Designing a minibinder for a cyanobacterial 2'-5' RNA ligase family protein

The target is a 2'-5' RNA ligase family protein from Cyanobacteriota.

Target sequence: MEKFIVYACPVGELNSQLELYFEISEIECGKNAAHKYMPHCTLTGFFEDELTSIPIYIKALNQALLKFTNPEISVLNITFKPEWHGLELYSPMLKQLVIDFAKTAKSPTRNQDLRLKNWLHLSLAYEFPAKQQEQLKKIAKQTINHRASVTWELRFYQRHSDASWTCHQSWELSG

Starting binder sequence: MFDRLGLSPEEIEIARRAMEALREAYGWTDEQILELMADVFAVIRRKGWEASIDDFDEDEQPVIRKLRRVRRELQ

In silico complex, binder last:
């Protein structure tokens, strides 16, 4: 069984700022749980299926994108909570796209329902020691302008047991 | 609040305490926490309480960690 997930990933100036944030925060504070991932917004939870099922999911995502062309994703704000720092996002059309994807992605070898995410966000930091909270906030404020230019890609990823990723397909979401 | 999840009385108490911790730590709304708990309990039902942390995505991992901590404290 292979492990799959669907992300929306930023591209452009905001992504460059996010990558700098992750680099500087790792240098100054060490890794936290967010460093396990590229910058992303999670659309589904991890789901398991056989490698041969990949075309089923790509076809379902292609079909959803024909119905929901150019879903806009807005970055609302940057938020700092005691155990989580992140960007809060807004995209009702992207949520509808993912619901349609879940309805059409029928695989005979998947034995679980897809877990769809309704709260759209991009995590900057979590599972960090409490003493790092203010320094991580300072770094985020110095490196990230949440209003920076951005476009988005939809990506169908596989997560391997050695913590590596394979992107099986990406789609540009910009109009 | 937890009636739709089909939880035992013990699991309801575990979920209630974990919800309080998540609300404070992450600033999530009750609706957000309940949706994540539904997802997390779906994994627990399929794979058990001792499922690998890798069976959970990034949003689900804080939830299962707090649920497991509360469960240990009550046992």
């Amino acid at each position: 069984m292979e492990k799959f997930i669907v992300y929306a990933c930023p591209v452009g100036e905001l992504n460059s700022q996010l990558e700098l944030y992750f680099e500087i925060s790792e240098i100054e504070c060490g890794k936290n749980a967010a460093h396990k991932y590229m910058p992303h917004c999670t659309l589904t939870g991890f789901f398991e299926d056989e490698l041969t099922s990949i075309p089923i999911y790509i076809k379902a995502l292609n079909q959803a994108l024909l119905k929901f062309t150019n879903p806009e994703i807005s970055v609302l704000n940057i938020t700092f909570k005691p155990e989580w720092h992140g960007l809060e996002l807004y995209s009702p059309m992207l949520k509808q796209l993912v619901i349609d994807f879940a309805k059409t992605a029928k695989s005979p070898t998947r034995n679980q329902d897809l877990r769809l995410k309704n709260w759209l966000h991009l995590s900057l930091a979590y599972e960090f020691p409490a003493k790092q909270q203010e320094q991580l906030k300072k770094i985020a404020k110095q490196t990230i302008n949440h209003r920076a230019s951005v476009t988005w890609e939809l990506r169908f990823y596989q997560r391997h047991s050695d913590a590596s990723w394979t992107c099986h397909q990406s789609w540009e979401l910009s109009g | 609040m937890f009636d739709r999840l089909g939880l035992s009385p013990e699991e309801i108490e575990i979920a209630r305490r974990a919800m309080e911790a998540l609300r404070e730590a992450y600033g999530w709304t009750d609706e957000q926490i309940l949706e994540l708990m539904a997802d997390v309990f779906a994994v627990i039902r399929r794979k058990g309480w001792e499922a690998s942390i890798d069976d959970f995505d990034e949003d689900e991992q804080p939830v299962i960690r707090k649920l497991r901590r509360v469960r240990r404290e009550l046992q």

All structures and binding effects here are computed estimates, and confirming them would take experiments.

Problem: What does E24L do in the binder's first helix?

Solution: The predicted effect is neutral, so the starting design remains the parent sequence. Glutamate only grazes target P82, and leucine does the same. With so little contact, the position appears indifferent to trading a charge for a hydrophobic group.

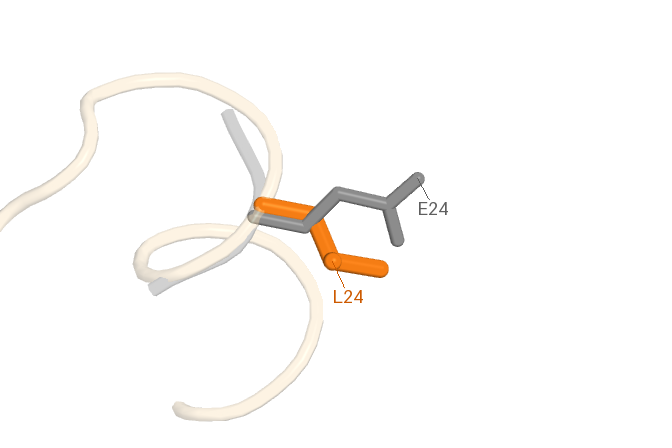
Binder change E24L, with no target residue near enough to draw; close-ups show old side chains in gray, new ones in orange and target residues in blue. In every panel, a dashed line is a polar contact in that particular model; a bond that most other predictions lack is treated as absent in the text.

Problem: How do E24R and A25G fare together in that helix?

Solution: The modelled interface improves, and this pair enters the parent sequence. R24 still only brushes target P82. G25 gives up alanine's packing against target E83 but keeps the hydrogen bond between their backbones. Farther away, binder E58 gains packing against target H40, and binder P62 against target Y126. A small shift in fit may help, as may a positive charge in the neighborhood of E83, but neither change is tested alone.

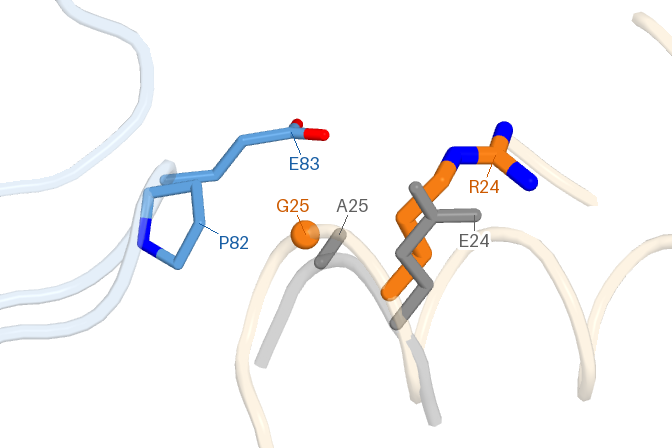
Binder changes E24R and A25G beside target P82 and E83.

Problem: What happens with E60L, in the binder's third helix?

Solution: Predicted affinity falls, and the change is dropped. E60 forms salt bridges with target R115 and K117, whereas leucine hardly reaches either. Binder D39, D57 and D59 form new bridges to this basic pair, but other contacts go, including binder V43's packing against R115. The rearranged acids apparently cannot make up for the missing glutamate.

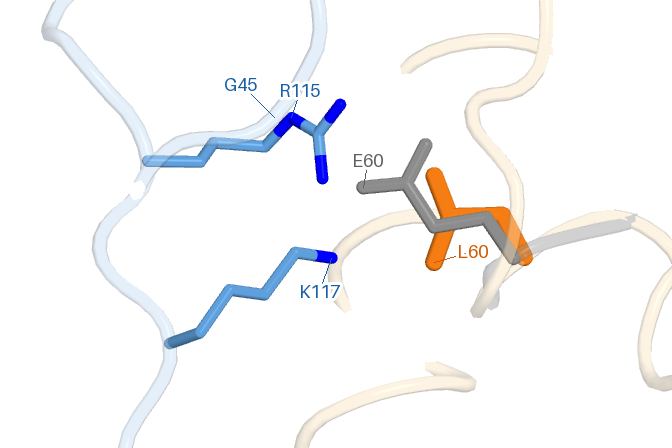
Binder change E60L with target G45, R115 and K117.

Problem: What about D57F, in the loop leading into that helix?

Solution: The variant ranks far worse and is discarded. D57 lies against target G45 and F46 and forms a salt bridge with target K117. Phenylalanine removes the charge and adds a bulky ring. The model finds no reliable binding arrangement, so the new contacts cannot be described.

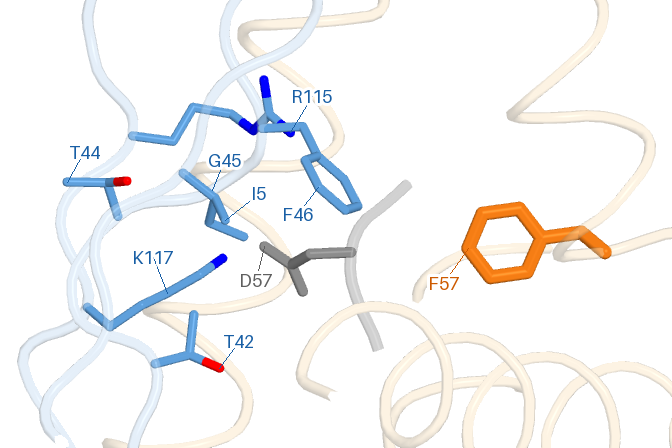
Binder change D57F, laid onto the parent's pose, with target residues including G45, F46, R115 and K117.

Problem: How does D57Y compare with the parent sequence?

Solution: The modelled interface deteriorates sharply, so D57 stays. Tyrosine packs against target G45, F46 and R115 and hydrogen-bonds to the F46 backbone, but the position's salt bridge to K117 is gone. So is the bridge from binder R46 to target E48. Taken together, the two aromatic variants suggest that a small acid suits this spot better than a large ring, even one that finds contacts.

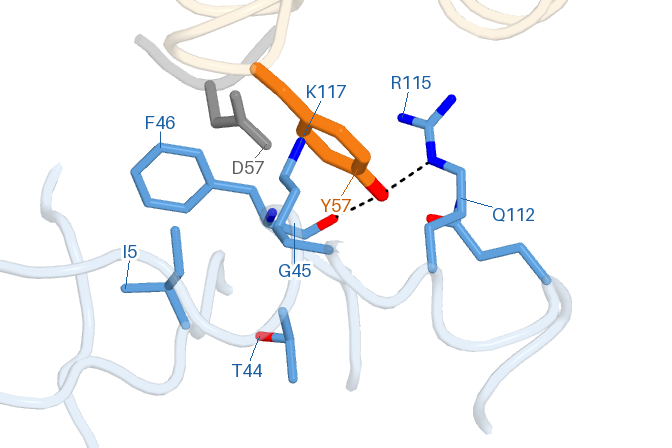
Binder change D57Y with target residues including G45, F46, R115 and K117.

Problem: What follows from combining loop change F56T with E60Q?

Solution: The predicted effect is strongly negative, and neither is kept. F56 lightly touches target F46, while threonine has no lasting contact. Q60 resembles glutamate in shape but lacks its charge, and both salt bridges give way to a faint contact with target R115. That loss echoes E60L, though removing F56 could also unsettle the binder's loop.

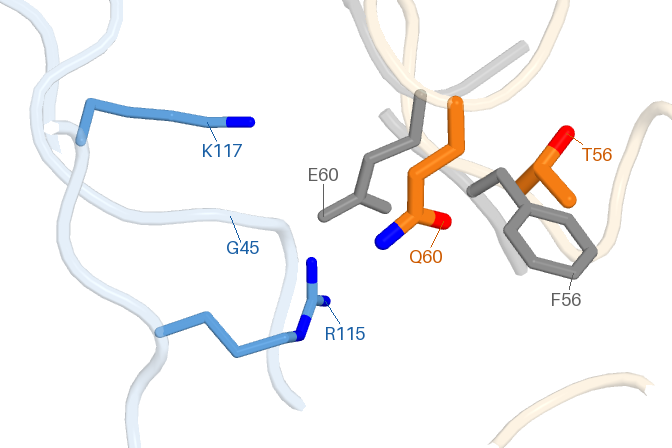
Binder changes F56T and E60Q with target G45, R115 and K117.

Problem: What is the effect of L36A in the binder's second helix?

Solution: The design ranks about the same, and the parent keeps leucine. L36 only skims target K117, and the shorter alanine makes no consistent contact. That light touch seems to contribute little.

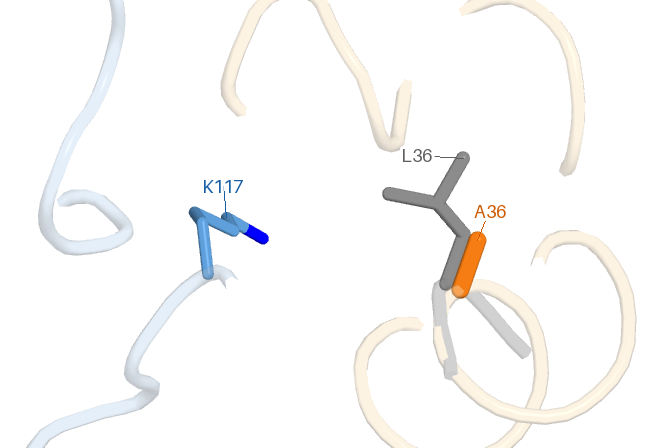
Binder change L36A near target K117.

Problem: How do A21E and Y26E affect the first helix's contacts?

Solution: This pair is inferior by the score and is set aside. A21 just reaches target E83, and E21 has no stable partner. Y26 packs against target E83 and W84, whereas E26 loses that packing and places a negative charge near E83. Lost aromatic contact and repulsion are plausible causes, although A21E may share the blame.

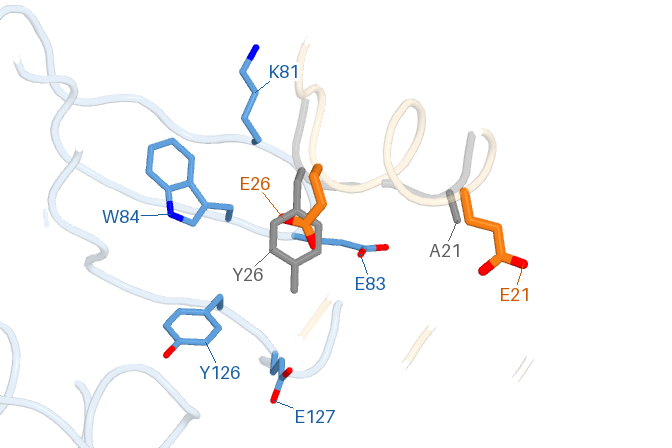
Binder changes A21E and Y26E with target K81, E83, W84, Y126 and E127.

Problem: What does D39G do to the second helix's contacts?

Solution: Predicted affinity is essentially unchanged, so the parent stands. D39 packs against target R115 and forms a salt bridge with K117, while glycine retains only a trace of contact with R115. Binder D59 picks up a bridge to K117, and binder W28 gains packing against target W84. These may compensate, and the charge at position 39 looks dispensable.

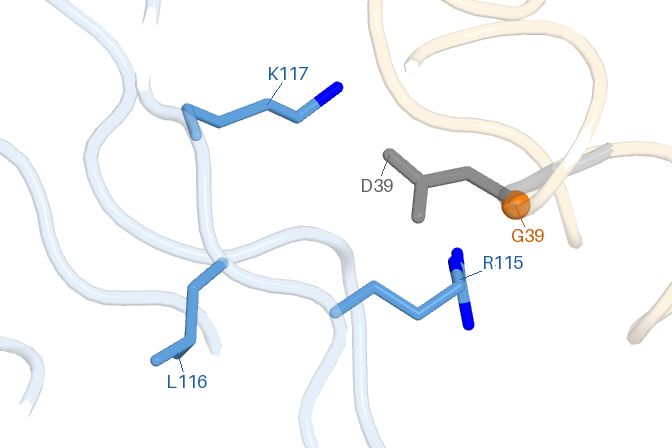
Binder change D39G with target R115, L116 and K117.

Problem: What comes of pairing G25S with D39N?

Solution: The pair ranks far worse and is not adopted. S25 keeps the backbone bond to target E83 and adds packing and another hydrogen bond there. N39 still packs against target R115 but loses the K117 bridge. Binder R46 also loses its bonds to target E48 and Q112. Since glycine is tolerated at 39, the missing charge alone is an unlikely cause, and the contacts do not reveal which change costs more.

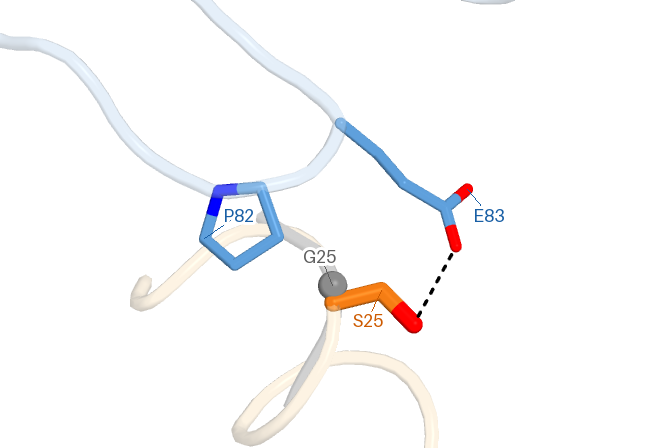
Binder change G25S beside target P82 and E83.

Problem: How does E58M behave in the binder's loop?

Solution: The predicted effect is about nil, and E58 remains. Glutamate packs against target Y37 and H40 and hydrogen-bonds to H40 and T42. Methionine loses those bonds, but extends the packing to target S123 and Y126, and its backbone hydrogen-bonds to Y126. Broader packing seems to offset the lost polar contacts, so an acid is not essential here.

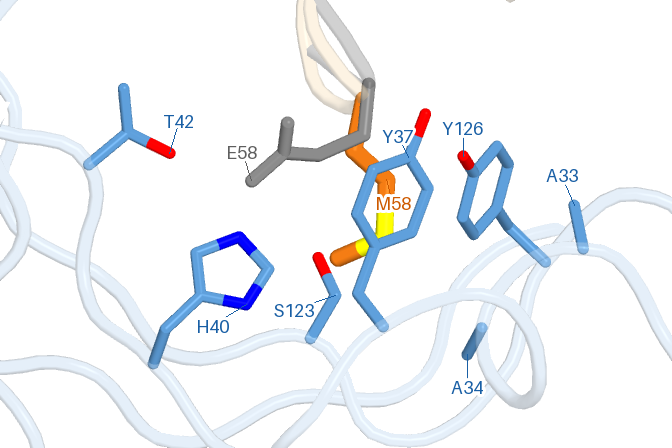
Binder change E58M with target residues including Y37, H40, T42, S123 and Y126.

Problem: What happens when R46E, in the second helix, accompanies E58Y?

Solution: Predicted affinity drops, and both are left behind. Reversing the charge at binder position 46 keeps a hydrogen bond to target Q112 and removes a like-charge pairing with R115, but turns the salt bridge with target E48 into a likely repulsion. Y58 packs against target K36 and Y37 and hydrogen-bonds to Y126 and R159, while losing the bonds to H40 and T42. Either change could be responsible.

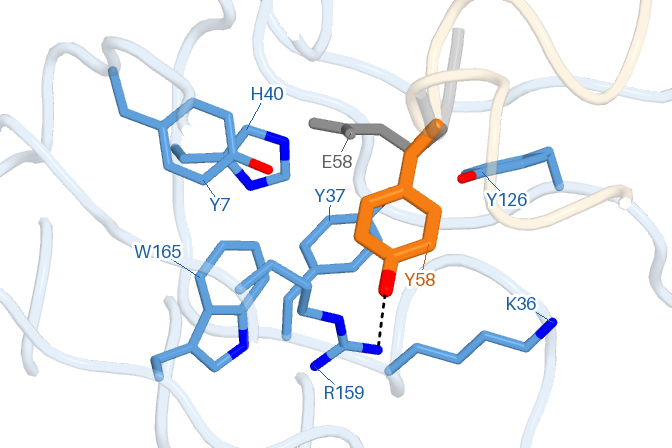
Binder change E58Y with target residues including K36, Y37, H40, Y126 and R159.

Problem: What does E60R do in the third helix?

Solution: The design is far inferior by the score, so E60 is retained. Arginine puts a positive charge beside target R115 and K117, where glutamate forms salt bridges. Binder D39 loses its contacts with both as well. Every replacement tried at 60 removes the acid and ranks worse, and repulsion probably explains why arginine costs more than leucine.

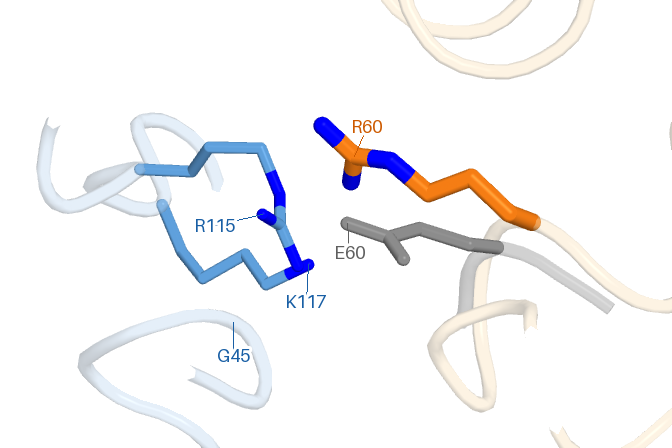
Binder change E60R with target G45, R115 and K117.

Problem: How does D39Q fare in the second helix?

Solution: Predicted affinity rises, and Q39 joins the parent sequence. In place of aspartate's salt bridge, glutamine hydrogen-bonds to target K117 and to the backbone of L116, while packing against both R115 and K117. It is one carbon longer, and its amide can donate hydrogen bonds as well as accept them, which plausibly suits this target loop. Binder Y26 also gains packing against target Y126.

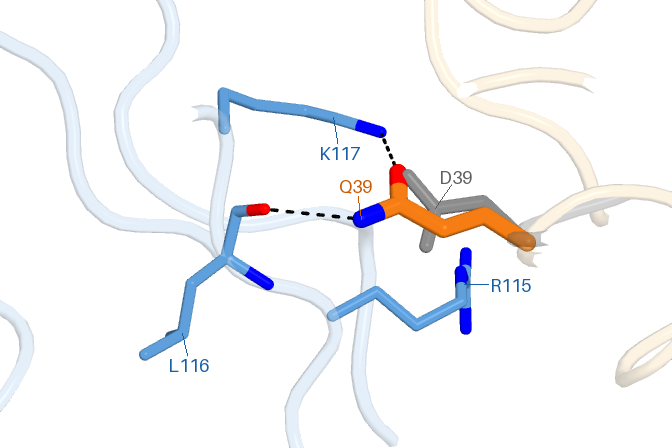
Binder change D39Q with target R115, L116 and K117.

Problem: What do E35M and Q39E do together in the same helix?

Solution: The modelled interface deteriorates, and the parent is unchanged. E35 packs against target N118 and hydrogen-bonds to it, including its backbone, whereas methionine scarcely touches it. E39 has glutamine's length but cannot donate a side-chain hydrogen bond, and it keeps only the packing against target R115. Both changes remove polar contacts with the same target loop, so their costs cannot be separated.

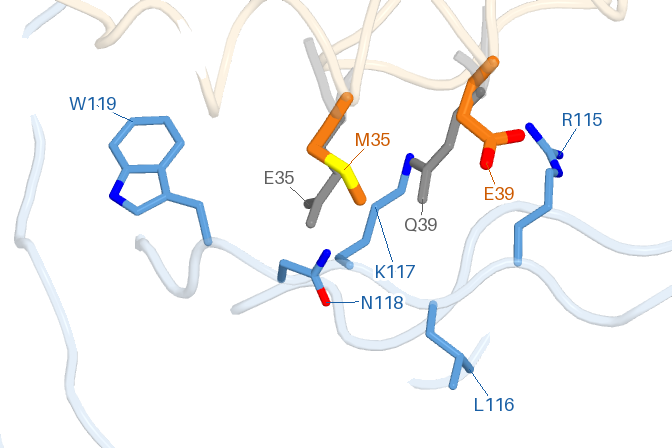
Binder changes E35M and Q39E with target R115, L116, K117, N118 and W119.

Problem: What is the result of Q32Y, in the second helix, together with E58S?

Solution: The combination is superior by the score, and both changes are carried forward. Q32 packs against target W119, and tyrosine's broad ring reaches target H121 too. S58 loses a hydrogen bond to target Y7 and packing against H40, but still touches Y37 and hydrogen-bonds to H40 and T42. Binder L36 now rests against target K117. Added aromatic packing and a compact polar residue in the loop may both help, though neither is tested separately.

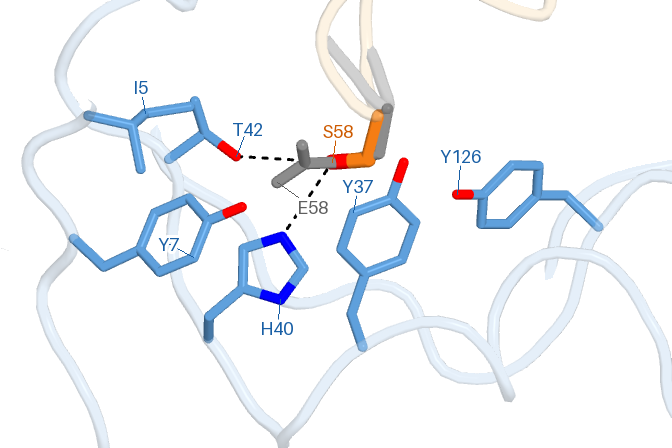
Binder change E58S with target residues including Y7, Y37, H40, T42 and Y126.

This design is the best overall. It carries E24R, A25G, Q32Y, D39Q and E58S, ranks far better than the start, and has a confidently predicted interface.

Final binder sequence: MFDRLGLSPEEIEIARRAMEALRRGYGWTDEYILELMAQVFAVIRRKGWEASIDDFDSDEQPVIRKLRRVRRELQ

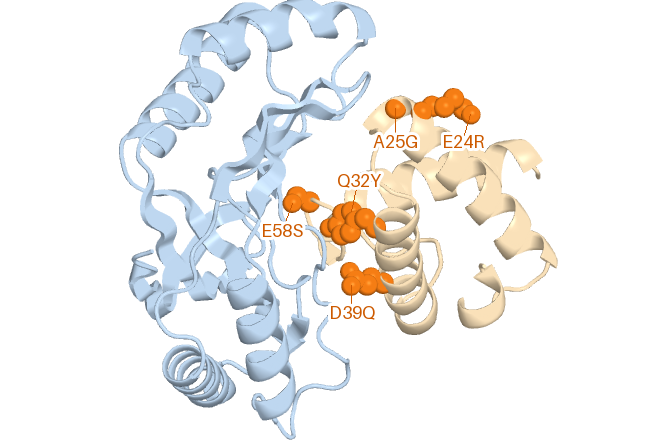
The whole final complex, with the target pale blue, the binder pale orange and side chains that differ from the start as orange spheres.

The predictions most clearly favor acids at binder positions 57 and 60, facing the target's basic R115 and K117. Aromatic rings at 57 and neutral or positive residues at 60 are best avoided. At binder position 39 they favor glutamine, whose long, neutral amide reaches the target's L116 backbone and K117.

Evidence from paired changes is less certain. It favors aromatic binder residues at 26 and 32, against target W84, W119 and H121, and glycine at 25 with arginine at 24 near target P82 and E83. It also supports keeping binder E35 for hydrogen bonds to target N118 and binder R46 opposite target E48, and avoiding new acids beside target E48 or E83. Binder position 58 tolerates methionine, but the best design uses a small serine to hydrogen-bond to target H40 and T42.